# Designing a minibinder against an XRE family regulator

A phenylalanine set between two leucines marks this site on an XRE family transcriptional regulator from Enterobacterales. Nearby helices present several acidic side chains to a 71-residue minibinder.

The target sequence, possibly one domain of the protein: MKQQPRDLVQNITQPDDNLFSELGFSDGEAARLQAESDREIALLINMKKQMMTEIAQWMQAQAIRQVDAAAIMHISRPRVSDVVNLKTEKFTLDALIGMATSIGKKVHLVVE

The starting binder: RFRRIIRRWGDRYPEFGNYTPGLLPIEDDKELIVALKEAMKEMPPPYRKIALAVLPALEKDVAAEEAAANN

Here is the predicted structure of the unmutated complex.
Amino acid sequence: MKQQPRDLVQNITQPDDNLFSELGFSDGEAARLQAESDREIALLINMKKQMMTEIAQWMQAQAIRQVDAAAIMHISRPRVSDVVNLKTEKFTLDALIGMATSIGKKVHLVVE
Amino acid sequence: RFRRIIRRWGDRYPEFGNYTPGLLPIEDDKELIVALKEAMKEMPPPYRKIALAVLPALEKDVAAEEAAANN
Repeated sequence: MKQQPRDLVQNITQPDDNLFSELGFSDGEAARLQAESDREIALLINMKKQMMTEIAQWMQAQAIRQVDAAAIMHISRPRVSDVVNLKTEKFTLDALIGMATSIGKKVHLVVE
Repeated sequence: RFRRIIRRWGDRYPEFGNYTPGLLPIEDDKELIVALKEAMKEMPPPYRKIALAVLPALEKDVAAEEAAANN
């Protein structure tokens, strides 16, 4: 029987992997809340990655060394390394906007 | 119980862990609730929405524990 992907227990293990299930939510509501949280946070992370990628690409295209990028953006060199390695948890969107502005990028908000 | 929940949230969402590191040593659930409310003030909206969902459950659990202890 090759149709055991349903038996791969994705739905059965969801309460154990679901961070809301220990808080007294029903299995269905916990699943909904977890999915909503994952979606909203992935959106934030993706926006951060987009901005960090633009900064890293600017450094690469202009042959900007990390020490020089740090001076331009008024941040430490370890924080420039965090940008290049896409450590999104190390930055707020506000910080990334300021950094992008410092390197001459124009940042525009698009809400669809 | 709640320290494990907070640790799991930090594992799944590393940035959440950046706003909650001082919560892990807290052993008293009532003190944890107060500290979580303070930490929420610094959280970006998606993480604050998570804490808003967690906080009532924490408060409900503390109330249930107090009711059981008063039997």

All structures and effects on binding described here come from computer prediction, with no laboratory test behind them. Each design alters the incumbent, meaning the best binder so far, and is compared with it. Substitutions are always in the binder.

## Design 1

In the binder's first helix, Trp9 rests on target Leu19 and Phe20, while Ala51 in the fourth helix makes no steady contact. Would one expect Trp9Phe/Ala51Gly to bind less well than the starting binder?

No; better binding is predicted, and this becomes the incumbent. Phe9 keeps both partners and adds target Leu23, which binder Phe2 now touches too. Gly51 makes no steady contact, and hydrogen bonds to target Gln34 and the Glu22 backbone disappear. The smaller ring may fit the hydrophobic patch better, though neither substitution is tested alone.

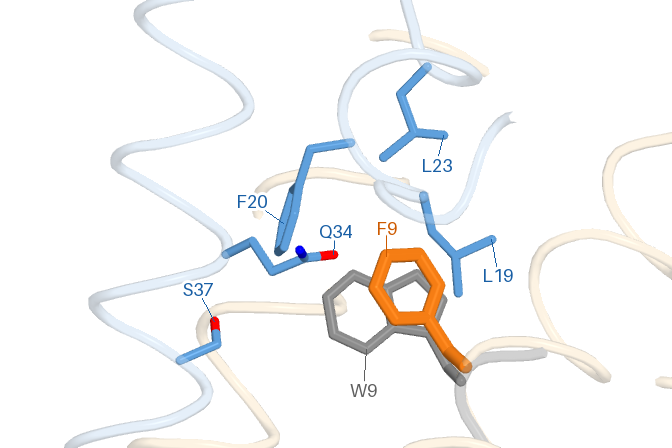
Trp9Phe near target Leu19, Phe20 and Leu23, with the old side chain gray, the new one orange and target residues blue. Only one of the repeated predictions is pictured each time, with dashes for its possible hydrogen bonds; a bond that most other predictions lack is treated as absent in the text.

## Design 2

The binder's loop residue Tyr13 hydrogen-bonds to target Asp38 and lies against it and Ile41. Binder Ala53 touches target Phe20 and Phe25. Does Tyr13Arg/Ala53Gln leave predicted affinity intact?

No, it drops sharply, and the model cannot place the binder reliably. Both substitutions bring long polar side chains to hydrophobic contacts, so either could be responsible.

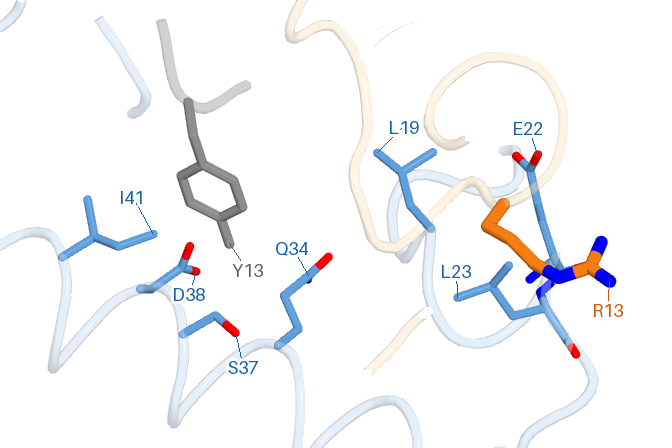
Tyr13Arg, overlaid on the incumbent's pose, near target Asp38 and Ile41.

## Design 3

Binder Phe2 touches target Leu23, and Phe9 spans Leu19, Phe20 and Leu23. Is Phe2Tyr/Phe9Arg worth synthesizing, judged by predicted affinity?

No, it is predicted to bind far worse, and no dependable arrangement emerges. Burying a charge in the hydrophobic patch seems the likelier problem, although the added hydroxyl may contribute.

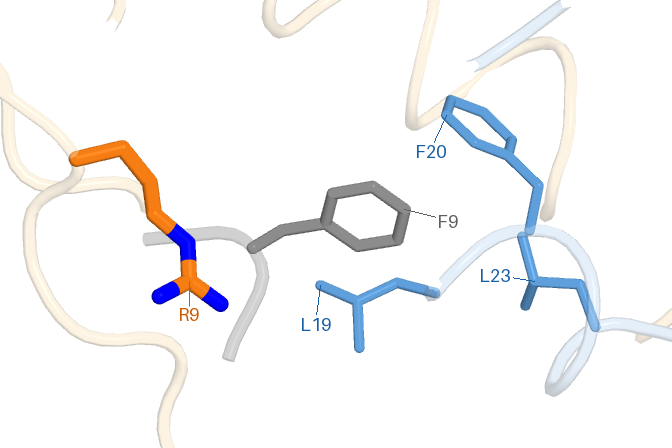
Phe9Arg, overlaid on the incumbent's pose, beside target Leu19, Phe20 and Leu23.

## Design 4

Binder Arg8 touches target Leu19, forms a salt bridge with Glu22 and hydrogen-bonds to the Asp16 backbone. Tyr13 bonds to target Asp38. Would one expect weaker binding from Arg8Lys/Tyr13Phe?

Yes, weaker binding is predicted. Lys8 keeps Leu19 and the salt bridge but loses the backbone bond. Phe13 touches target Ser37, Asp38 and Ile41, yet has no hydroxyl to donate. Each conservative change thus removes a hydrogen bond, which may explain the decline.

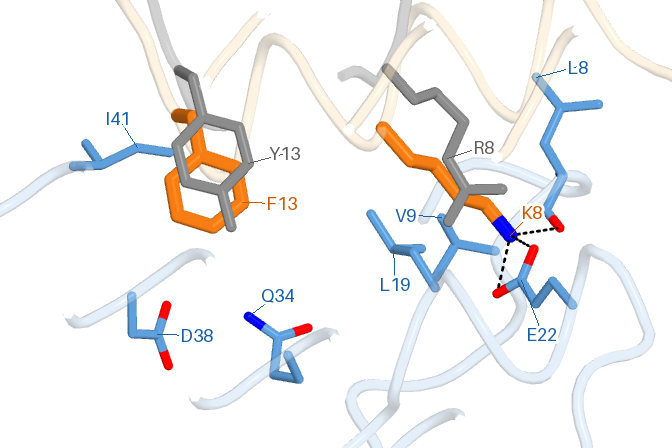
Arg8Lys/Tyr13Phe among target Leu19, Glu22, Asp38 and Ile41.

## Design 5

Binder Arg12 lies against target Gln34 and pairs with Asp38. Pro46, in the fourth helix, touches target Glu40 and Ile41. Does computed affinity survive Arg12Val/Pro46Glu?

No, it falls steeply, leaving the binder's position uncertain. Valine cannot form the salt bridge, and glutamate probably brings negative charge close to an acidic helix.

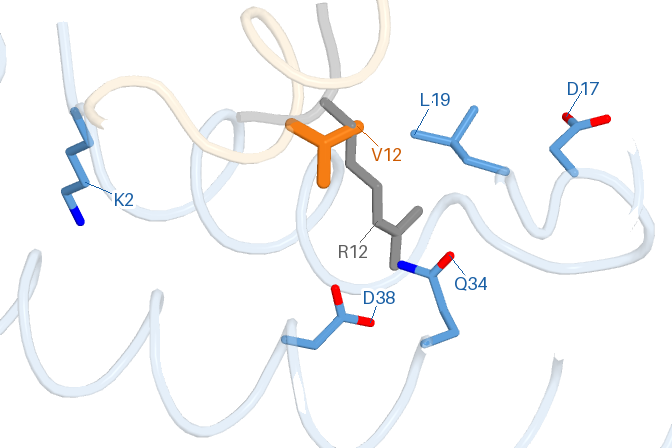
Arg12Val near target Leu19, Gln34 and Asp38.

## Design 6

Binder Tyr13 contacts target Asp38 and Ile41, while Glu15, in the second helix, pairs with target Lys48 and touches Glu89. Is Tyr13Ile/Glu15Tyr worth making?

No, far weaker binding is expected, with no trustworthy pose. The likely cost is giving up both the hydrogen bond to Asp38 and the charge that complements Lys48.

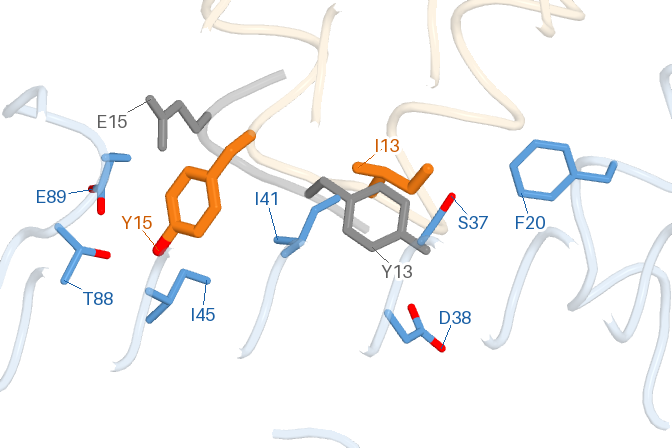
Tyr13Ile/Glu15Tyr, overlaid on the incumbent's pose, near target Asp38, Ile41 and Glu89.

## Design 7

Binder Arg12 meets target Gln34 and Asp38, and binder Tyr19 only grazes target Thr92. Is Arg12Lys/Tyr19Ala expected to bind less well than the incumbent?

Yes, the model expects it to. Lys12 hydrogen-bonds to Gln34 but loses the Asp38 salt bridge, and Ala19 has no steady partner. Positive charge may be insufficient without arginine's reach and shape, though removing Tyr19 could also matter.

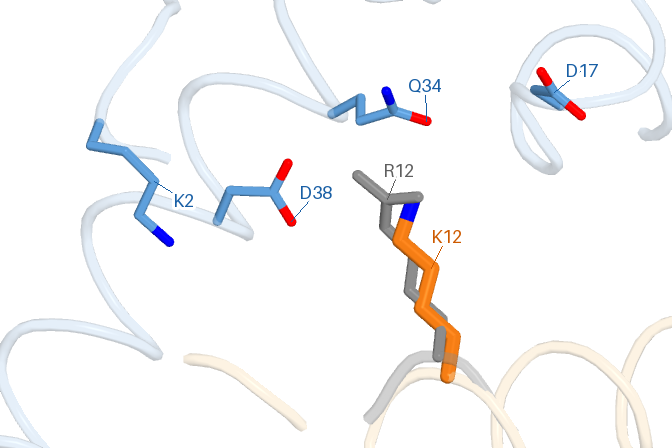
Arg12Lys beside target Gln34 and Asp38.

## Design 8

Binder Phe9 covers target Leu19, Phe20 and Leu23, and Tyr13 sits against Asp38 and Ile41. Does Phe9Leu/Tyr13Trp preserve predicted affinity?

No, it drops. Leu9 retains only Leu19. Trp13 still bonds to Asp38 and spreads onto target Leu19, Phe20 and Ser37, while binder Ile50 also reaches Phe20. These added contacts apparently fail to replace the fit of the original pair.

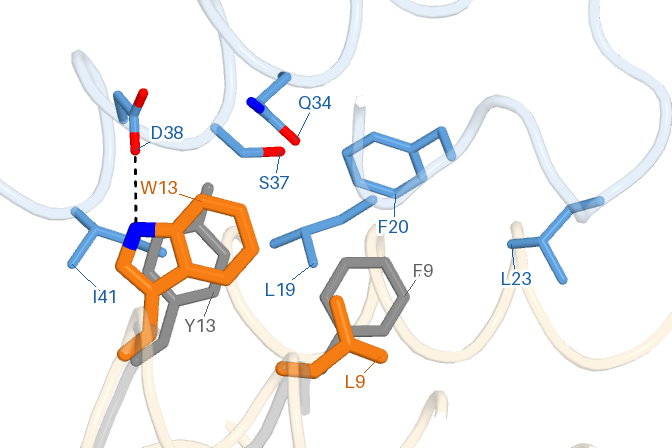
Phe9Leu/Tyr13Trp among target Leu19, Phe20, Leu23, Asp38 and Ile41.

## Design 9

Binder Glu15 pairs with target Lys48, and Ala57 in the fourth helix touches target Leu23. Would Glu15Asp/Ala57Met repay synthesis?

No, its predicted binding is weaker. Met57 adds target Phe25. Asp15 keeps the salt bridge and bonds to the backbone of target Glu89, but sits close to that residue's negative charge. Repulsion or the bulkier methionine might outweigh the gains.

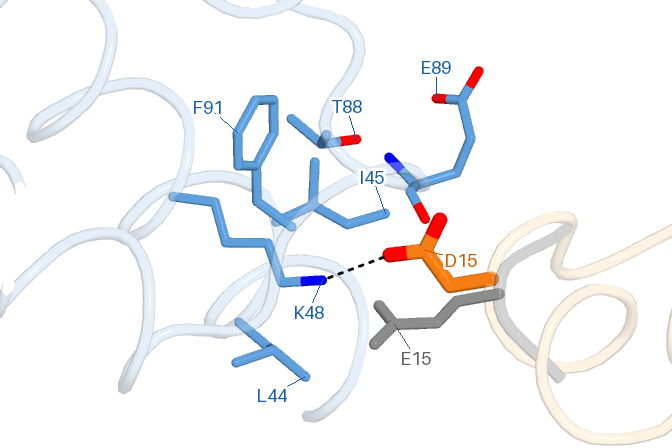
Glu15Asp near target Lys48, Thr88 and Glu89.

## Design 10

Binder Phe9 spans the target's hydrophobic patch, and Pro46 touches target Glu40 and Ile41. Would one expect weaker binding from Phe9Met/Pro46Glu?

Yes, much weaker binding is predicted. Met9 loses Leu23, and Glu46 loses Ile41 while staying against Glu40. Reduced hydrophobic contact and neighboring like charges are both plausible causes.

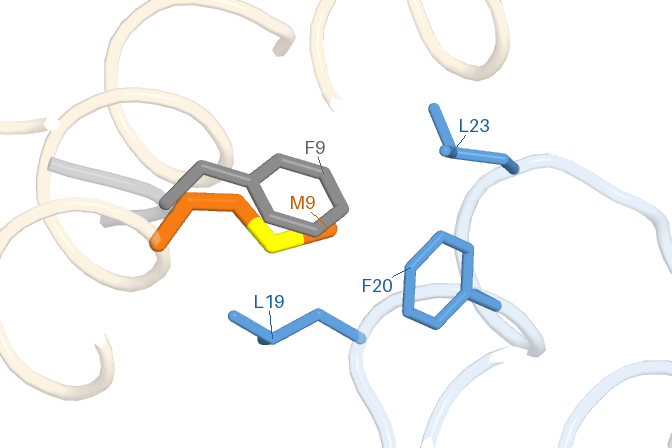
Phe9Met beside target Leu19, Phe20 and Leu23.

## Design 11

In the first helix, binder Ile5 touches target Glu22 and Leu23, and Arg12 pairs with Asp38. Does Ile5Lys/Arg12Phe leave modelled affinity intact?

No, it declines. Lys5 touches only Leu23, forming no salt bridge with Glu22. Phe12 contacts target Thr13 and Leu19 instead, and binder Val54 loses Leu23. The ring's new contacts seem a poor trade for the Asp38 salt bridge.

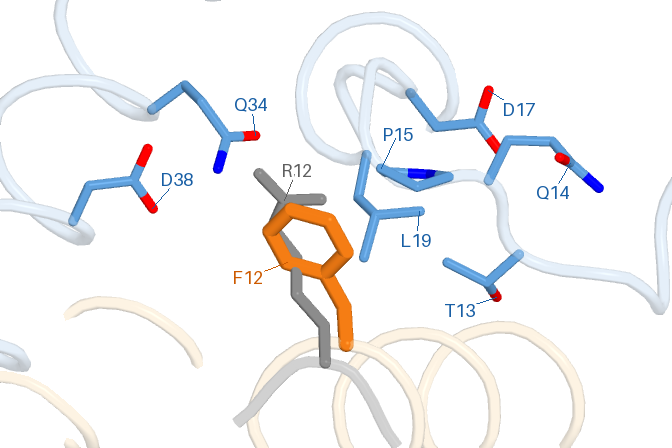
Arg12Phe near target Thr13, Leu19 and Asp38, with the old binder overlaid on the new pose.

## Design 12

Neither Pro25, in a binder loop, nor Asp61, in the fourth helix, steadily touches the target. Do the predictions make Pro25Thr/Asp61Ser worth synthesizing?

Probably not; predicted binding looks about the same, and the incumbent stays. The new residues also lack steady contacts, which fits the neutral result, although binder Tyr13 adds target Ser37.

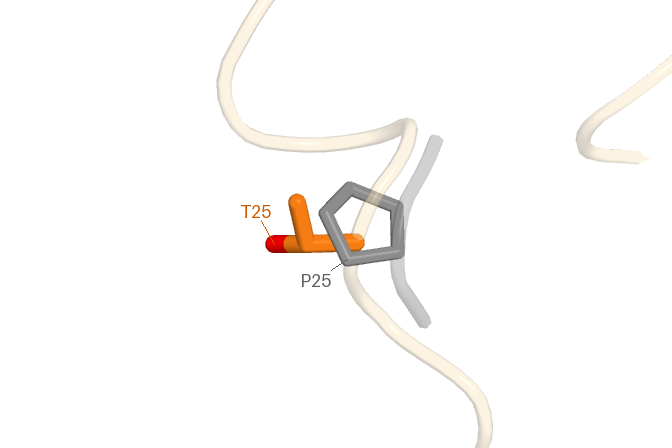
Pro25Thr, with no target residue close enough to be drawn.

## Design 13

Binder Glu15 meets target Lys48 and Glu89, while the loop residue Pro44 just brushes target Leu44. Is Glu15Asp/Pro44Phe expected to bind less well?

Yes, far less well, according to the model. Asp15 keeps both partners and Phe44 settles against Leu44, so the contacts do not explain the loss. Proline may help hold the loop's shape.

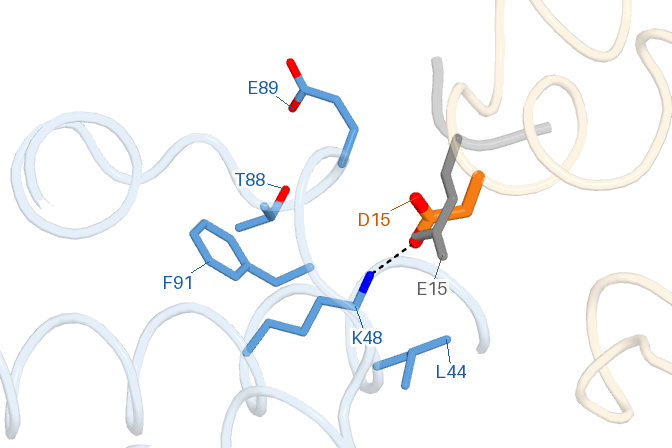
Glu15Asp near target Leu44, Lys48 and Glu89.

## Design 14

Binder Ile5 touches target Glu22 and Leu23, and Tyr13 engages Asp38 and Ile41. Does predicted affinity hold with Ile5Leu/Tyr13Ala?

No, it falls greatly, and the binder finds no reliable placement. Leucine is a modest change, so the stronger suspect is alanine, which removes both ring and hydroxyl.

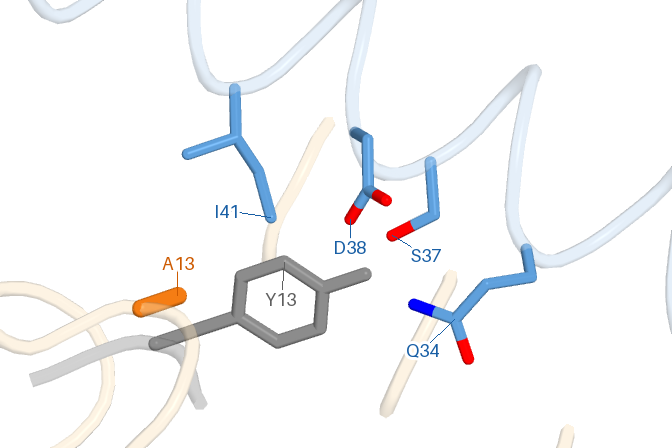
Tyr13Ala near target Ser37, Asp38 and Ile41.

## Design 15

Binder Phe9 contacts target Leu19, Phe20 and Leu23, while Glu42 in the third helix has no steady partner. Is Phe9Tyr/Glu42Gln worth making?

No, it is expected to bind more weakly. Tyr9 retains only Leu19, and Gln42 remains out of steady contact. The hydroxyl may be hard to accommodate against nonpolar side chains.

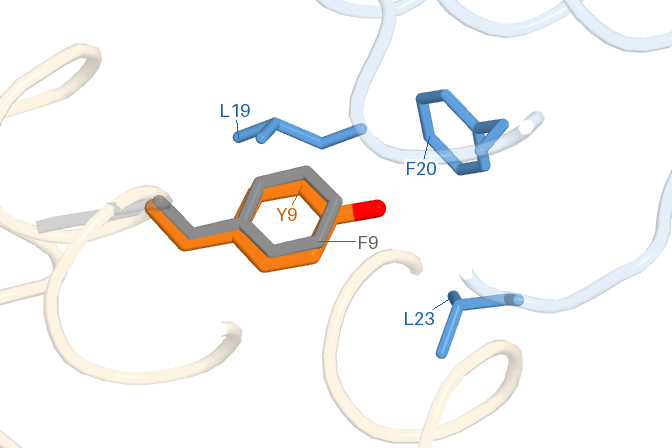
Phe9Tyr beside target Leu19, Phe20 and Leu23.

## Design 16

Binder Phe9 covers the hydrophobic patch, and Lys49 in the fourth helix forms a salt bridge with target Glu40. Would one expect weaker binding from Phe9Met/Lys49Val?

Yes, a large loss is predicted. Met9 holds only target Leu19, and Val49 merely skims Ser37. Binder Arg8 and Arg12 gain some packing, but apparently too little to offset the lost ring and salt bridge.

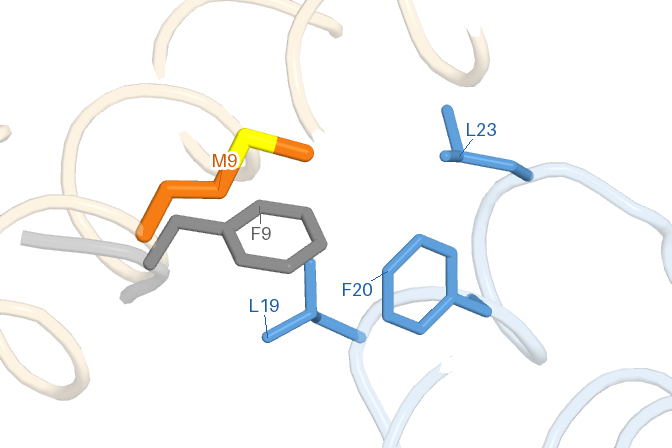
Phe9Met against target Leu19, Phe20 and Leu23.

## Design 17

Binder Phe9 touches target Leu19, Phe20 and Leu23, and Glu15 pairs with Lys48. Does Phe9Trp/Glu15Gln leave computed affinity intact?

No, it drops sharply. The restored Trp9 misses Phe20. Neutral Gln15 hydrogen-bonds to target Thr88 and touches Glu89, but loses Lys48. Poorer ring fit and the missing salt bridge may both contribute.

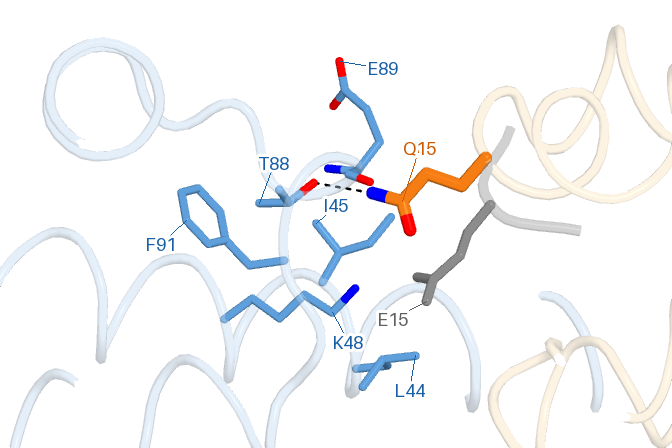
Glu15Gln near target Lys48, Thr88 and Glu89.

## Design 18

Binder Pro21, in the second helix, and Asp61, in the fourth, have no steady target contacts. Is Pro21Lys/Asp61Ser worth synthesizing, judged by predicted affinity?

Yes, likely so; predicted binding improves, and this becomes the incumbent. Neither new residue steadily touches the target, so contacts offer no explanation. Asp61Ser gave no gain alongside Pro25Thr, which points tentatively to Lys21. Replacing proline might steady the helix, or the more positive net charge might suit this acidic site.

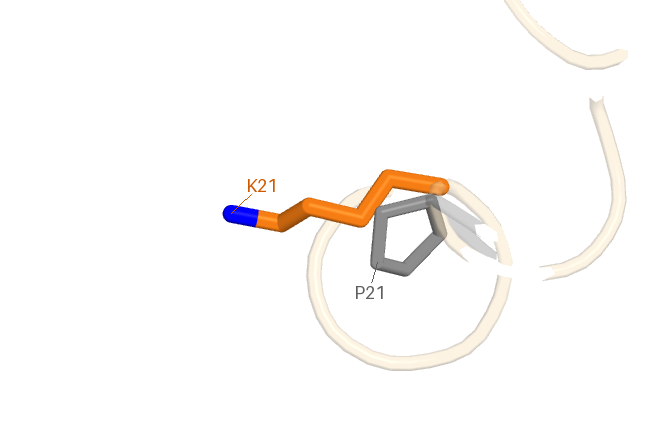
Pro21Lys, with no target residue near enough to be shown.

## Design 19

Binder Arg8 touches target Leu19 and pairs with Glu22, while Pro46 meets Glu40 and Ile41. Is Arg8Leu/Pro46Glu expected to bind less well than the incumbent?

Yes, weaker binding is predicted. Leu8 keeps Leu19 but forfeits the salt bridge. Glu46 trades Ile41 for target Leu44 and remains beside Glu40. Both substitutions plausibly worsen the charge match.

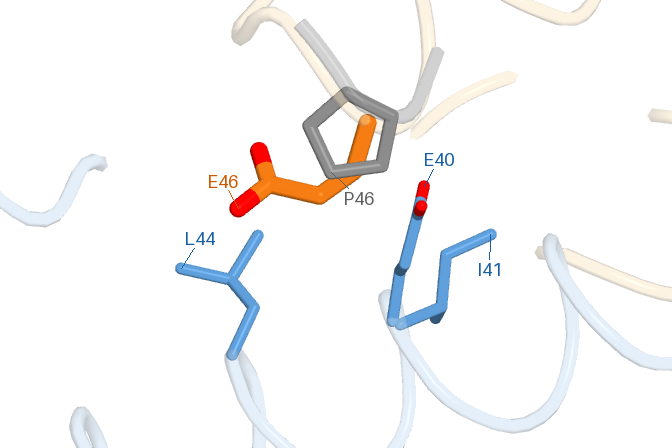
Pro46Glu near target Glu40, Ile41 and Leu44.

## What this target wants

Design 18 is the overall best, carrying Trp9Phe/Pro21Lys/Ala51Gly/Asp61Ser. It is predicted to bind far better than the start, with a confidently modelled interface.

Its sequence: RFRRIIRRFGDRYPEFGNYTKGLLPIEDDKELIVALKEAMKEMPPPYRKIGLAVLPALEKSVAAEEAAANN

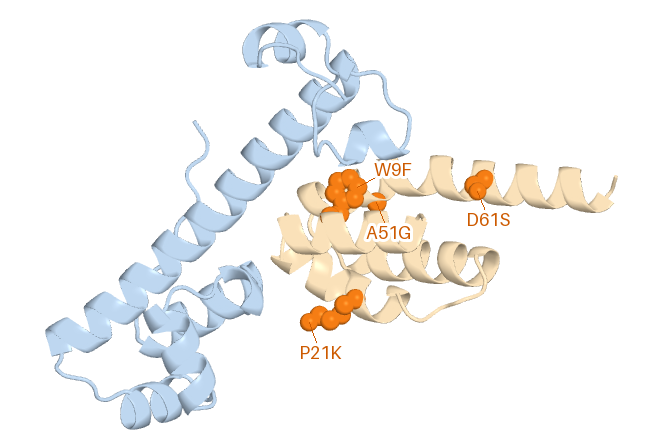
The final complex, with the target pale blue, the binder pale orange and side chains that differ from the start as orange spheres.

Because substitutions come in pairs, individual preferences are inferences. The predictions favor phenylalanine at binder position 9, the only residue tried there that covers target Leu19, Phe20 and Leu23 together. Binder Phe2, Ile5, Ala53 and Val54 extend this nonpolar contact. At position 13 they favor tyrosine, whose ring meets target Ile41 while its hydroxyl bonds to Asp38.

Around these, the predictions favor complementary charges: binder Arg4 and Arg8 for target Glu22, Arg12 for Asp38, Lys49 for Glu36 and Glu40, and Glu15 for Lys48. They also favor keeping binder Pro44 and Pro46, with lysine tentatively preferred at position 21.

The computed results argue against polar groups in the hydrophobic patch, an acid facing target Glu40, and trading salt bridges for extra packing. Even conservative swaps at binder positions 8, 9, 12, 13 and 15 appear in designs predicted to bind less well.